Researcher: The target is the high-potential iron-sulfur protein from a Vulcanimicrobiota bacterium.

Target sequence: MASFGGMVTRRSGAQSKATQASMRYQNTPNGSMHCALCRFFIPAHDANSNGSCQIVEGSISPNGYCIAFAAKSE

Starting binder: DEFPEEIQELLKRFIEAIRNGNEEEIEEILEELVKETGVSRKEIRDAVKTFKRIVKESGQSIEELERILRLMFKLLVENR

Modelled complex:
């Protein structure tokens, strides 16, 4: 399951993502809310590097925030 | 066909209900979404909080809001 590039290659594409401006993305947290805690955030290999978001296009900081924030369920 | 037309109509009604402050309609749509998707009521209710924020704060057209909510909802269904 660790091998990449097999079965999950065409995840992009059903729906266009929102622009960062439209979701009022910022590179800084909003209180305790930040992308690393968001259910839609996809971290990079290095957790401190920018990753991506399933909702918002572009490079996303794990310390950032946007109004699409939704906390992960535990 | 991944996303039935019935769900699309629900999302349009949802956006308008949020904009109008029609809490009774919001609750009806929430229950229908639970029923149609099989996503837990708790998860749908948590998502509704985020949906409300987007609708009220983004300043986007109703068409753009529908696209965004449809994407969010599709992801919730995929993760159920």
């Amino acid at each position: 399951m660790a091998s990449f590039g097999g079965m999950v290659t065409r995840r992009s594409g059903a729906q266009s993502k929102a622009t960062q401006a439209s979701m009022r993305y910022q590179n800084t947290p909003n209180g305790s809310m930040h992308c690393a805690l968001c259910r839609f955030f996809i971290p990079a290999h290095d957790a401190n590097s920018n990753g991506s978001c399933q909702i918002v296009e572009g490079s996303i900081s794990p310390n950032g925030y946007c109004i699409a924030f939704a906390a992960k369920s535990e | 066909d991944e996303f039935p037309e019935e769900i699309q109509e629900l999302l349009k009604r949802f956006i308008e209900a949020i904009r109008n402050g029609n809490e009774e309609e919001i609750e009806e749509i929430l229950e229908e979404l639970v029923k149609e998707t099989g996503v837990s009521r708790k998860e749908i209710r948590d998502a509704v909080k985020t949906f409300k924020r987007i609708v009220k704060e983004s300043g986007q057209s109703i068409e753009e809001l529908e696209r965004i909510l449809r994407l969010m909802f599709k992801l919730l269904v995929e993760n159920r």

Modeller: All structures and effects on binding described here are computed predictions, not laboratory measurements.

Researcher: The first step puts R67K and L75A into the binder's helix 4. What happens?

Modeller: The design is predicted to bind more tightly and becomes the reference, with both mutations kept. Leu75 lies against the target's Phe40, Gln54 and Ile55, and the smaller alanine gives up only Ile55. Position 67 stays peripheral. Elsewhere, binder Ile68 leaves target Ala18, but target Arg39 gains a salt bridge from binder Asp46 and a hydrogen bond to its backbone from binder Asn79. Less bulk may let the helices settle differently, though neither mutation is tested alone.

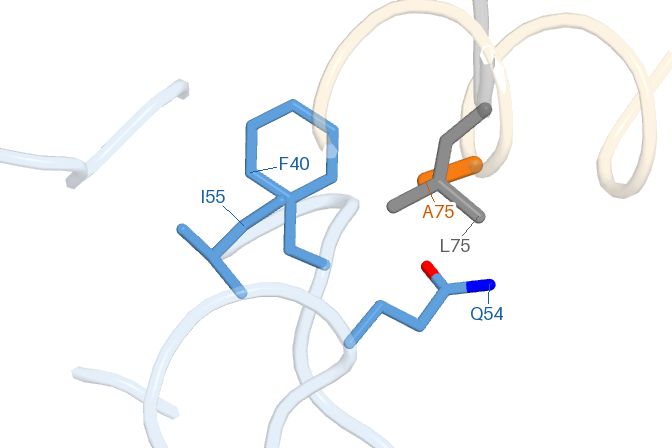
L75A beside target Phe40, Gln54 and Ile55, with the old side chain gray, the new one orange and target residues blue. Here and below, any dashes link polar atoms that lie close in one sampled model; only those that persist from model to model count as bonds in the text.

Researcher: What about S58M, in the loop before helix 4, with L71T in that helix?

Modeller: The pair underperforms in silico and is dropped. Met58 reaches target Met23 and Ile67, where serine only skims the surface. Thr71 trades leucine's contact with target Lys17 for one with Ile55 and a hydrogen bond to the Ser16 backbone. These look like gains, so the contacts don't explain the result.

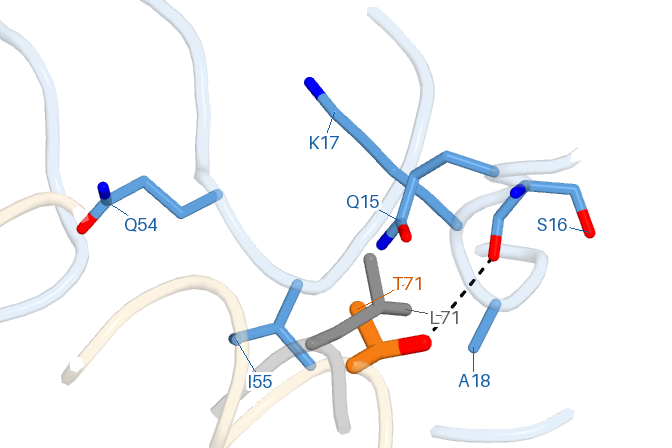
L71T with target Ser16, Lys17 and Ile55.

Researcher: And D1S at the binder's N-terminus, together with A75P?

Modeller: The modelled interface deteriorates sharply. Position 1 has no stable contact either way. Proline still meets target Phe40 and Gln54, but farther along the helix, binder Leu76 loses Phe40 and Asn79 loses its hydrogen bonds to target Arg39 and Gln54. Proline lacks the backbone amide hydrogen that a helix relies on, so it probably distorts this stretch.

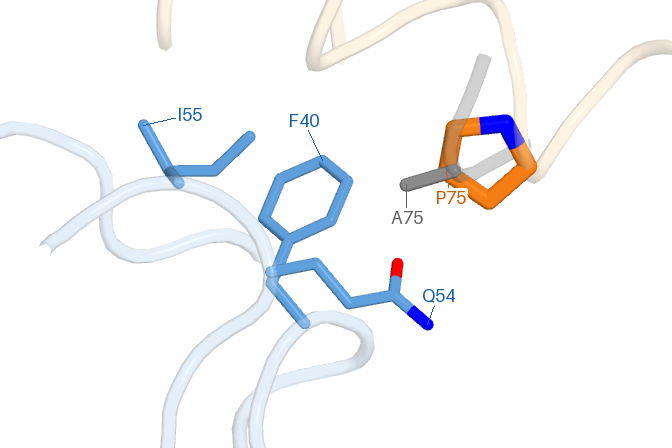
A75P near target Phe40, Gln54 and Ile55.

Researcher: Suppose helix 4 becomes more polar, with L71R and A75S.

Modeller: That design is far inferior by the score. Arg71 keeps target Lys17, adds Gln15 and hydrogen-bonds to the Gln54 backbone. Ser75 also bonds to Gln54 while staying against Phe40, but binder Asn79 lets go of the target's Arg39 backbone. Polar groups must shed water to enter an interface, and the new bonds may not repay that cost.

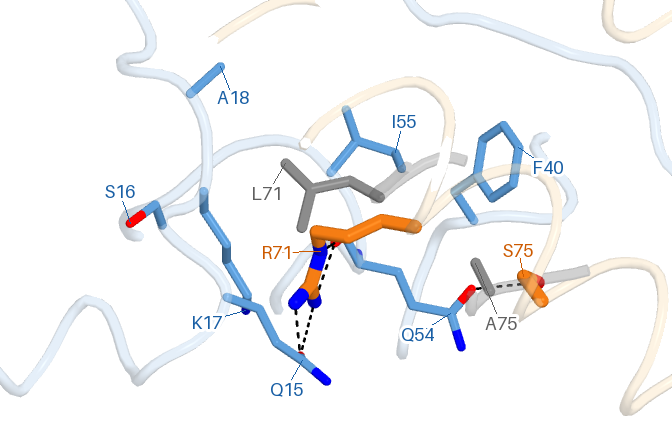
L71R and A75S among target Gln15, Lys17, Phe40 and Gln54.

Researcher: How do D46E in helix 3 and L76N in helix 4 fare?

Modeller: Binding is predicted to be weaker. Glutamate has aspartate's charge but is longer, and it fails to keep the salt bridge to target Arg39. Binder Glu43 loses its bridge to that arginine too. Asn76 still touches target Phe40, although a polar amide is probably a poorer partner for the ring than leucine.

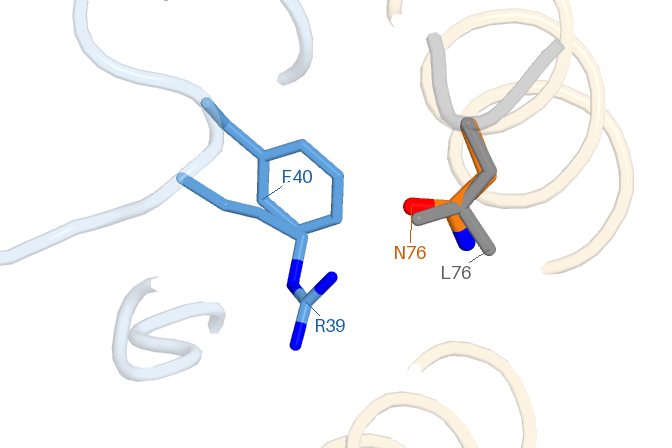
L76N next to target Arg39 and Phe40.

Researcher: D1S appears again, now with K42R in helix 3. What is the result?

Modeller: This version outperforms the reference in silico and replaces it, so both mutations carry forward. Ser1 makes no lasting contact, and Arg42 only grazes target Ser73, as the lysine does. Nothing in these contacts accounts for the gain.

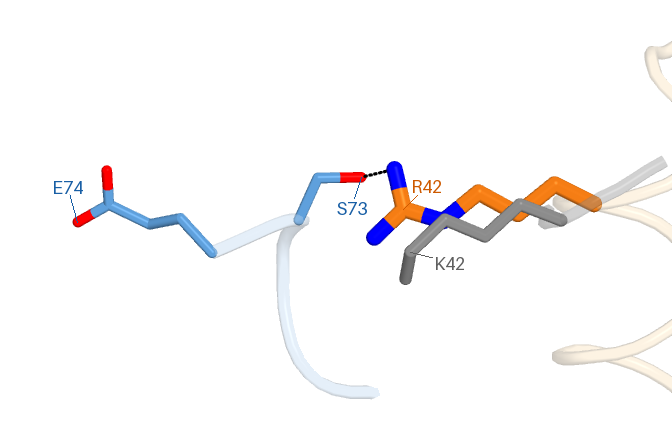
K42R with target Ser73 and Glu74.

Researcher: What do I7V in helix 1 and I62P in helix 4 do?

Modeller: Predicted binding is about unchanged, and the reference stays. Neither position engages the target before or after. Position 62 lies near the start of its helix, where proline is generally easier to accommodate, which may be why it is tolerated.

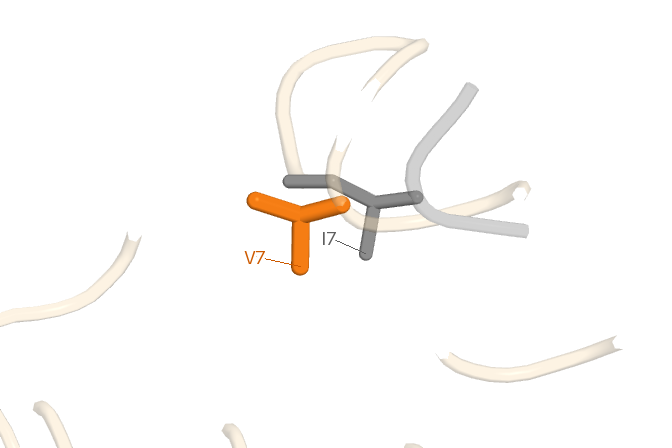
I7V, with no target residue near enough to draw.

Researcher: Next are M72I and N79T, both in helix 4.

Modeller: Together they are inferior by the score. Met72 spans target Phe40 and Ile55, whereas the shorter, branched isoleucine reaches only Phe40. Threonine at 79 loses asparagine's hydrogen bond to target Gln54. Both replacements seem short of reach, and either could be responsible.

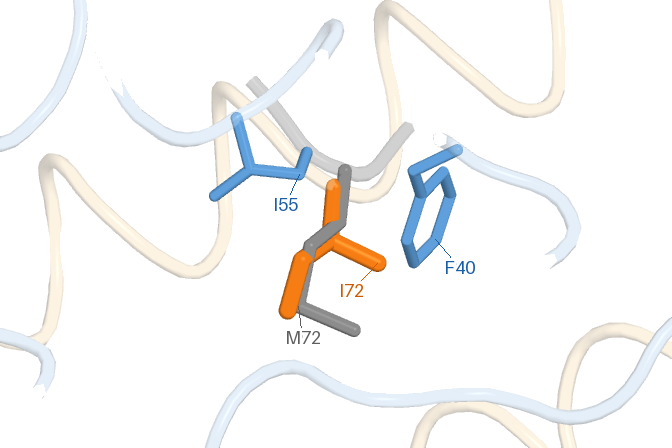
M72I beside target Phe40 and Ile55.

Researcher: What follows from S58T in the loop and L76K in helix 4?

Modeller: The binder is predicted to bind much more weakly. Threonine, like serine, only brushes the target. Lys76, however, gives up leucine's contact with target Phe40 and puts a positive charge near target Arg39. Lost hydrophobic packing combined with repulsion is the likeliest explanation.

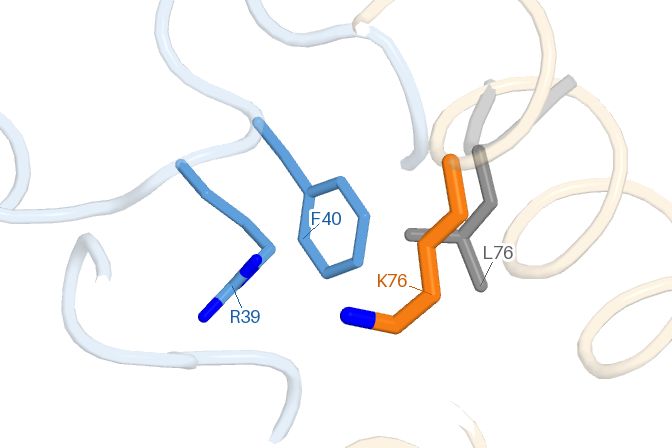
L76K with target Arg39 and Phe40.

Researcher: And replacing arginines in helix 3 through R42F and R53L?

Modeller: The modelled interface deteriorates. Position 42 loses just a glancing contact with target Ser73. Arg53 has more to lose, since it lies along target Ile67 and hydrogen-bonds to the backbone of Ile67 and Phe69. Leucine's side chain cannot donate such bonds and makes no stable contact, and binder Glu57 also comes away from Ile67. That points to R53L as the main cost.

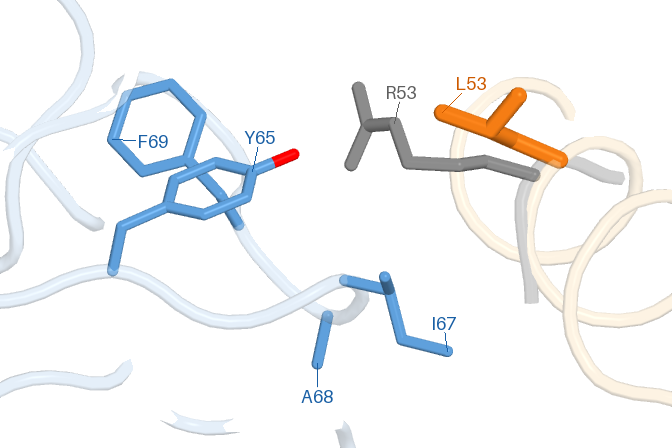
R53L by target Tyr65, Ile67, Ala68 and Phe69.

Researcher: How about L30A in helix 2, with R70A and N79S in helix 4?

Modeller: This step underperforms heavily in silico. Ser79 loses asparagine's bond to target Gln54, and binder Asp46 loses its bridge to target Arg39. New contacts from binder Ile68 to target Ala18 and from Leu76 to Arg39 don't compensate. Positions 30 and 70 have no firm hold on the target here, though trimming them could affect the binder's own fold.

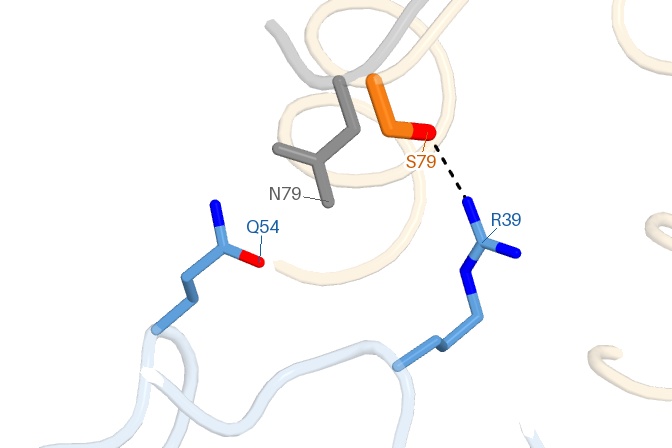
N79S near target Arg39 and Gln54.

Researcher: What happens with R42M, K67D and A75I?

Modeller: The combination is predicted to bind more weakly. Binder positions 42 and 67 lose their faint contacts, while Ile75 meets target Phe40 and Gln54 as alanine does. Around it, binder Leu71 gains target Ile55, Leu76 shifts from Phe40 to Arg39, and Asn79 and Gln60 lose hydrogen bonds to target Gln54 and Ser22, respectively. Extra bulk at 75 may displace its neighbours, which would fit the earlier result with L75A.

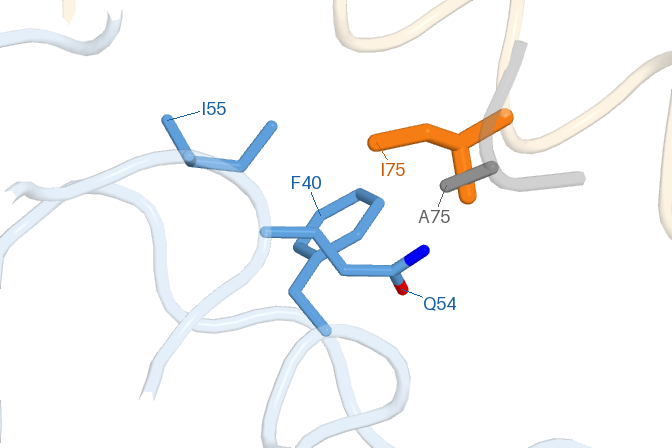
A75I with target Phe40, Gln54 and Ile55.

Researcher: D46Y, T50W and L71Y put aromatic rings on helices 3 and 4. How does that go?

Modeller: By the score, it is far inferior. Tyr71 spreads over target Ser16, Lys17, Ala18 and Ile55 and bonds to the Ser16 backbone, but helix 3 loses much of its grip. Tyr46 cannot form the salt bridge to target Arg39. Trp50 rests on target Ala70, abandoning threonine's contact with Ala68 and its bond to the Phe69 backbone. Binder Ile54 also leaves target Met23 and Ala68, suggesting that the large rings push this helix out of place.

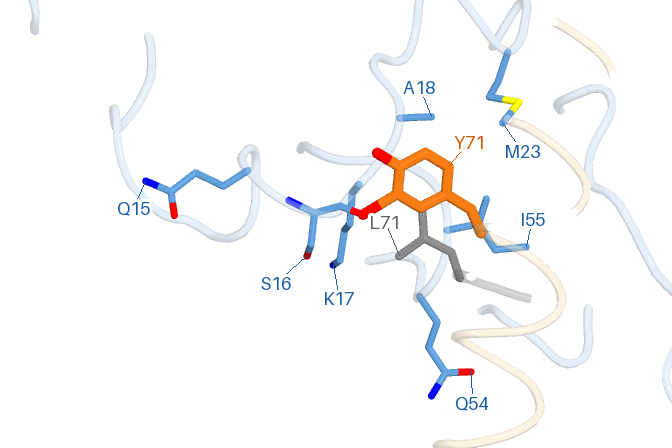
L71Y among target Ser16, Lys17, Ala18 and Ile55.

Researcher: What of R42K, alongside I68V and E78Q in helix 4?

Modeller: The design performs about equally in silico and isn't adopted. Lys42 skims target Ser73, Val68 preserves isoleucine's contact with target Met23, and Gln78 adds a hydrogen bond to target Gln54 with no net benefit. Unless the effects cancel, position 68 accepts a smaller hydrophobic residue and position 42 doesn't require arginine.

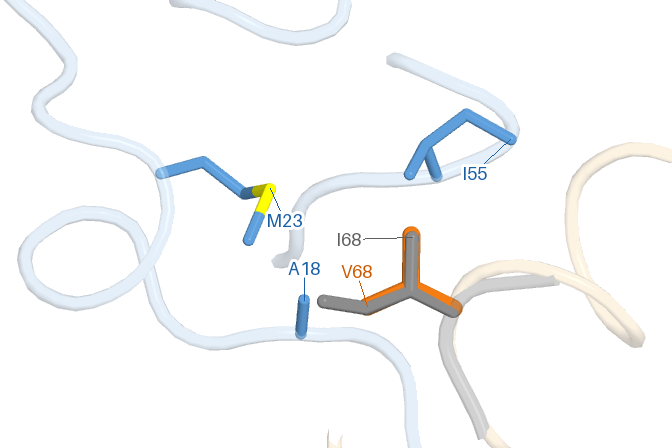
I68V beside target Ala18, Met23 and Ile55.

Researcher: And D46E, R53K and I68Q together?

Modeller: The modelled interface deteriorates greatly. Glu46 again misses the salt bridge to target Arg39. Lys53 stays against target Ile67 but bonds to Tyr65 instead of the Ile67 and Phe69 backbone. Gln68 still meets target Met23, now with a polar group. Conserving charge at 46 and 53 does not conserve the contacts, presumably because length and bonding geometry matter too.

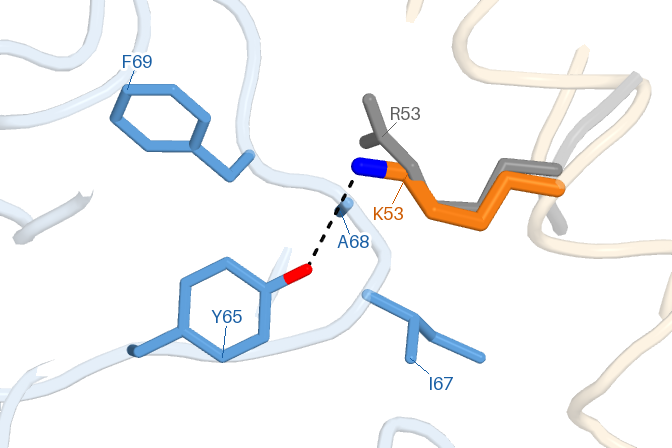
R53K with target Tyr65, Ile67 and Phe69.

Researcher: What comes of T50W and R53M, plus Q60K in the loop?

Modeller: Predicted binding is far weaker. The binder cannot be placed reliably on the target, so the new contacts are unknown. In the reference, Thr50, Arg53 and Gln60 all hydrogen-bond to the target's backbone, across Phe69, Ile67 and Ser22. Replacing them together plausibly removes much of what positions the binder.

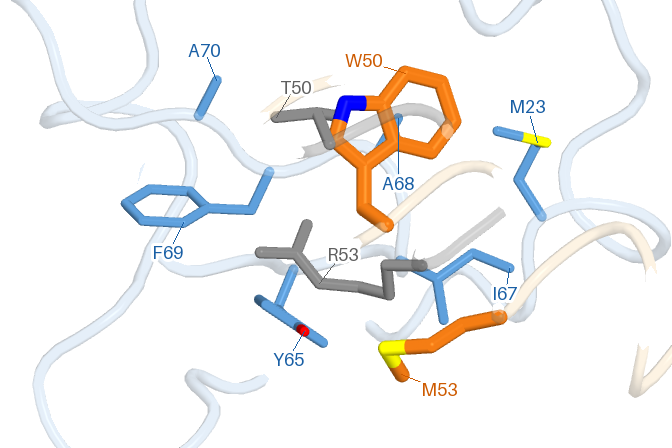
T50W and R53M with target Ile67, Ala68, Phe69 and Ala70.

Researcher: How does the design respond to R53Y, I68V and L76F?

Modeller: It underperforms by a wide margin in silico. Val68 retains target Met23, and Phe76 touches both Arg39 and Phe40 of the target. Tyr53 still lies on target Ile67 but makes none of arginine's backbone bonds. Binder Thr50 also loses its bond to target Phe69, and Glu57 its contact with Ile67. The losses cluster around position 53, although Phe76 may contribute.

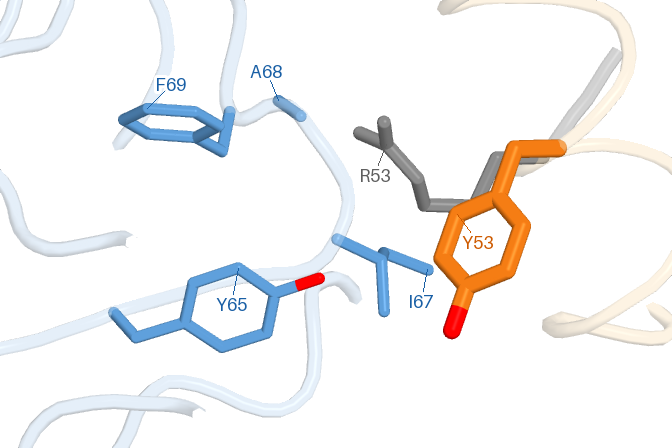
R53Y near target Tyr65, Ile67, Ala68 and Phe69.

Researcher: What about E2T, near the N-terminus, with M72F?

Modeller: That pair is inferior by the score. Position 2 stays out of the interface. Phe72 keeps target Phe40 but loses Ile55, just as isoleucine does. Binder Leu71 picks up target Ser16, while Asp46 loses its bridge to target Arg39. Methionine's flexible, unbranched chain seems to fit here in a way that hydrophobicity alone cannot match.

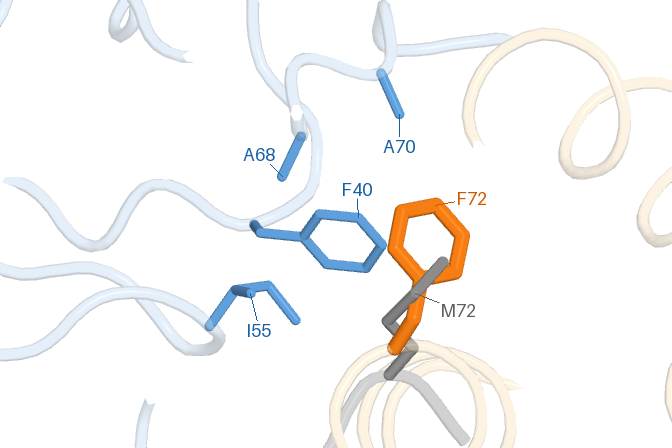
M72F among target Phe40, Ile55, Ala68 and Ala70.

Researcher: And I15V in helix 1, with G59D and Q60L in the loop?

Modeller: The modelled interface improves, and this becomes the reference. Val15 has no stable target contact. Asp59 comes lightly against target Arg24, while Leu60 exchanges glutamine's bond to the target's Ser22 backbone for slight contact with Ser22 and Met23. Charge attraction and a nonpolar neighbour for Met23 might help, but such faint contacts don't settle the cause.

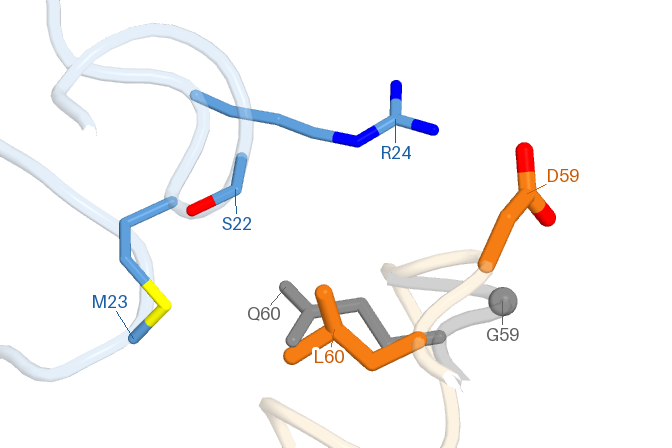
Q60L and G59D beside target Ser22, Met23 and Arg24.

Researcher: Which design is best overall?

Modeller: The one from that step, which carries D1S, I15V, K42R, G59D, Q60L, R67K and L75A. It is predicted to bind much more tightly than the starting design, and its interface is modelled with confidence.

Final binder: SEFPEEIQELLKRFVEAIRNGNEEEIEEILEELVKETGVSRREIRDAVKTFKRIVKESDLSIEELEKILRLMFKALVENR

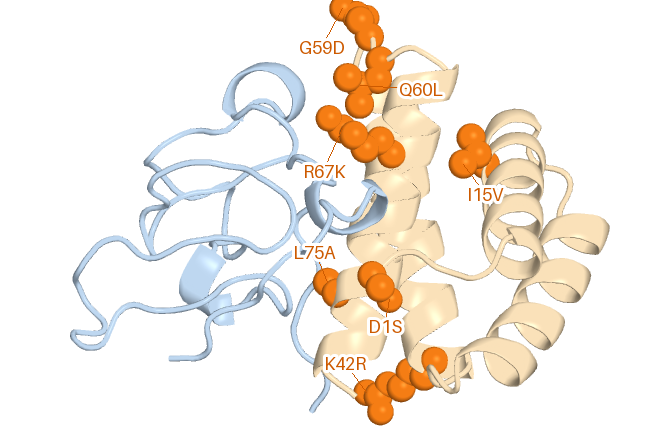
The final complex, with the target pale blue, the binder pale orange and side chains that differ from the start as orange spheres.

Researcher: So what does this target want from a binder?

Modeller: The predictions favor an interface carried by helices 3 and 4, though each preference is inferred from mutations made in groups. On helix 3, they favor Glu43 and the short Asp46 pairing with target Arg39, and Thr50 and Arg53 bonding to the target's backbone around Ile67 and Phe69. Hydrophobic Ile54 covers target Met23, Ile67 and Ala68, and the backbone of binder Glu57 bonds to target Arg24.

On helix 4, they favor nonpolar side chains of suitable size: isoleucine or valine at 68 against target Met23, Leu71 along target Lys17, flexible Met72 across target Phe40 and Ile55, and both the small Ala75 and Leu76 against Phe40. Binder Asn79 adds hydrogen bonds to target Arg39 and Gln54, and in the final model Arg70 bonds to target Gln15.

The predictions disfavor replacing Arg53 or Asp46, tryptophan at 50, proline or bulk at 75, shorter side chains at 79, and polar substitutions on the nonpolar face of helix 4, especially a positive charge beside target Arg39.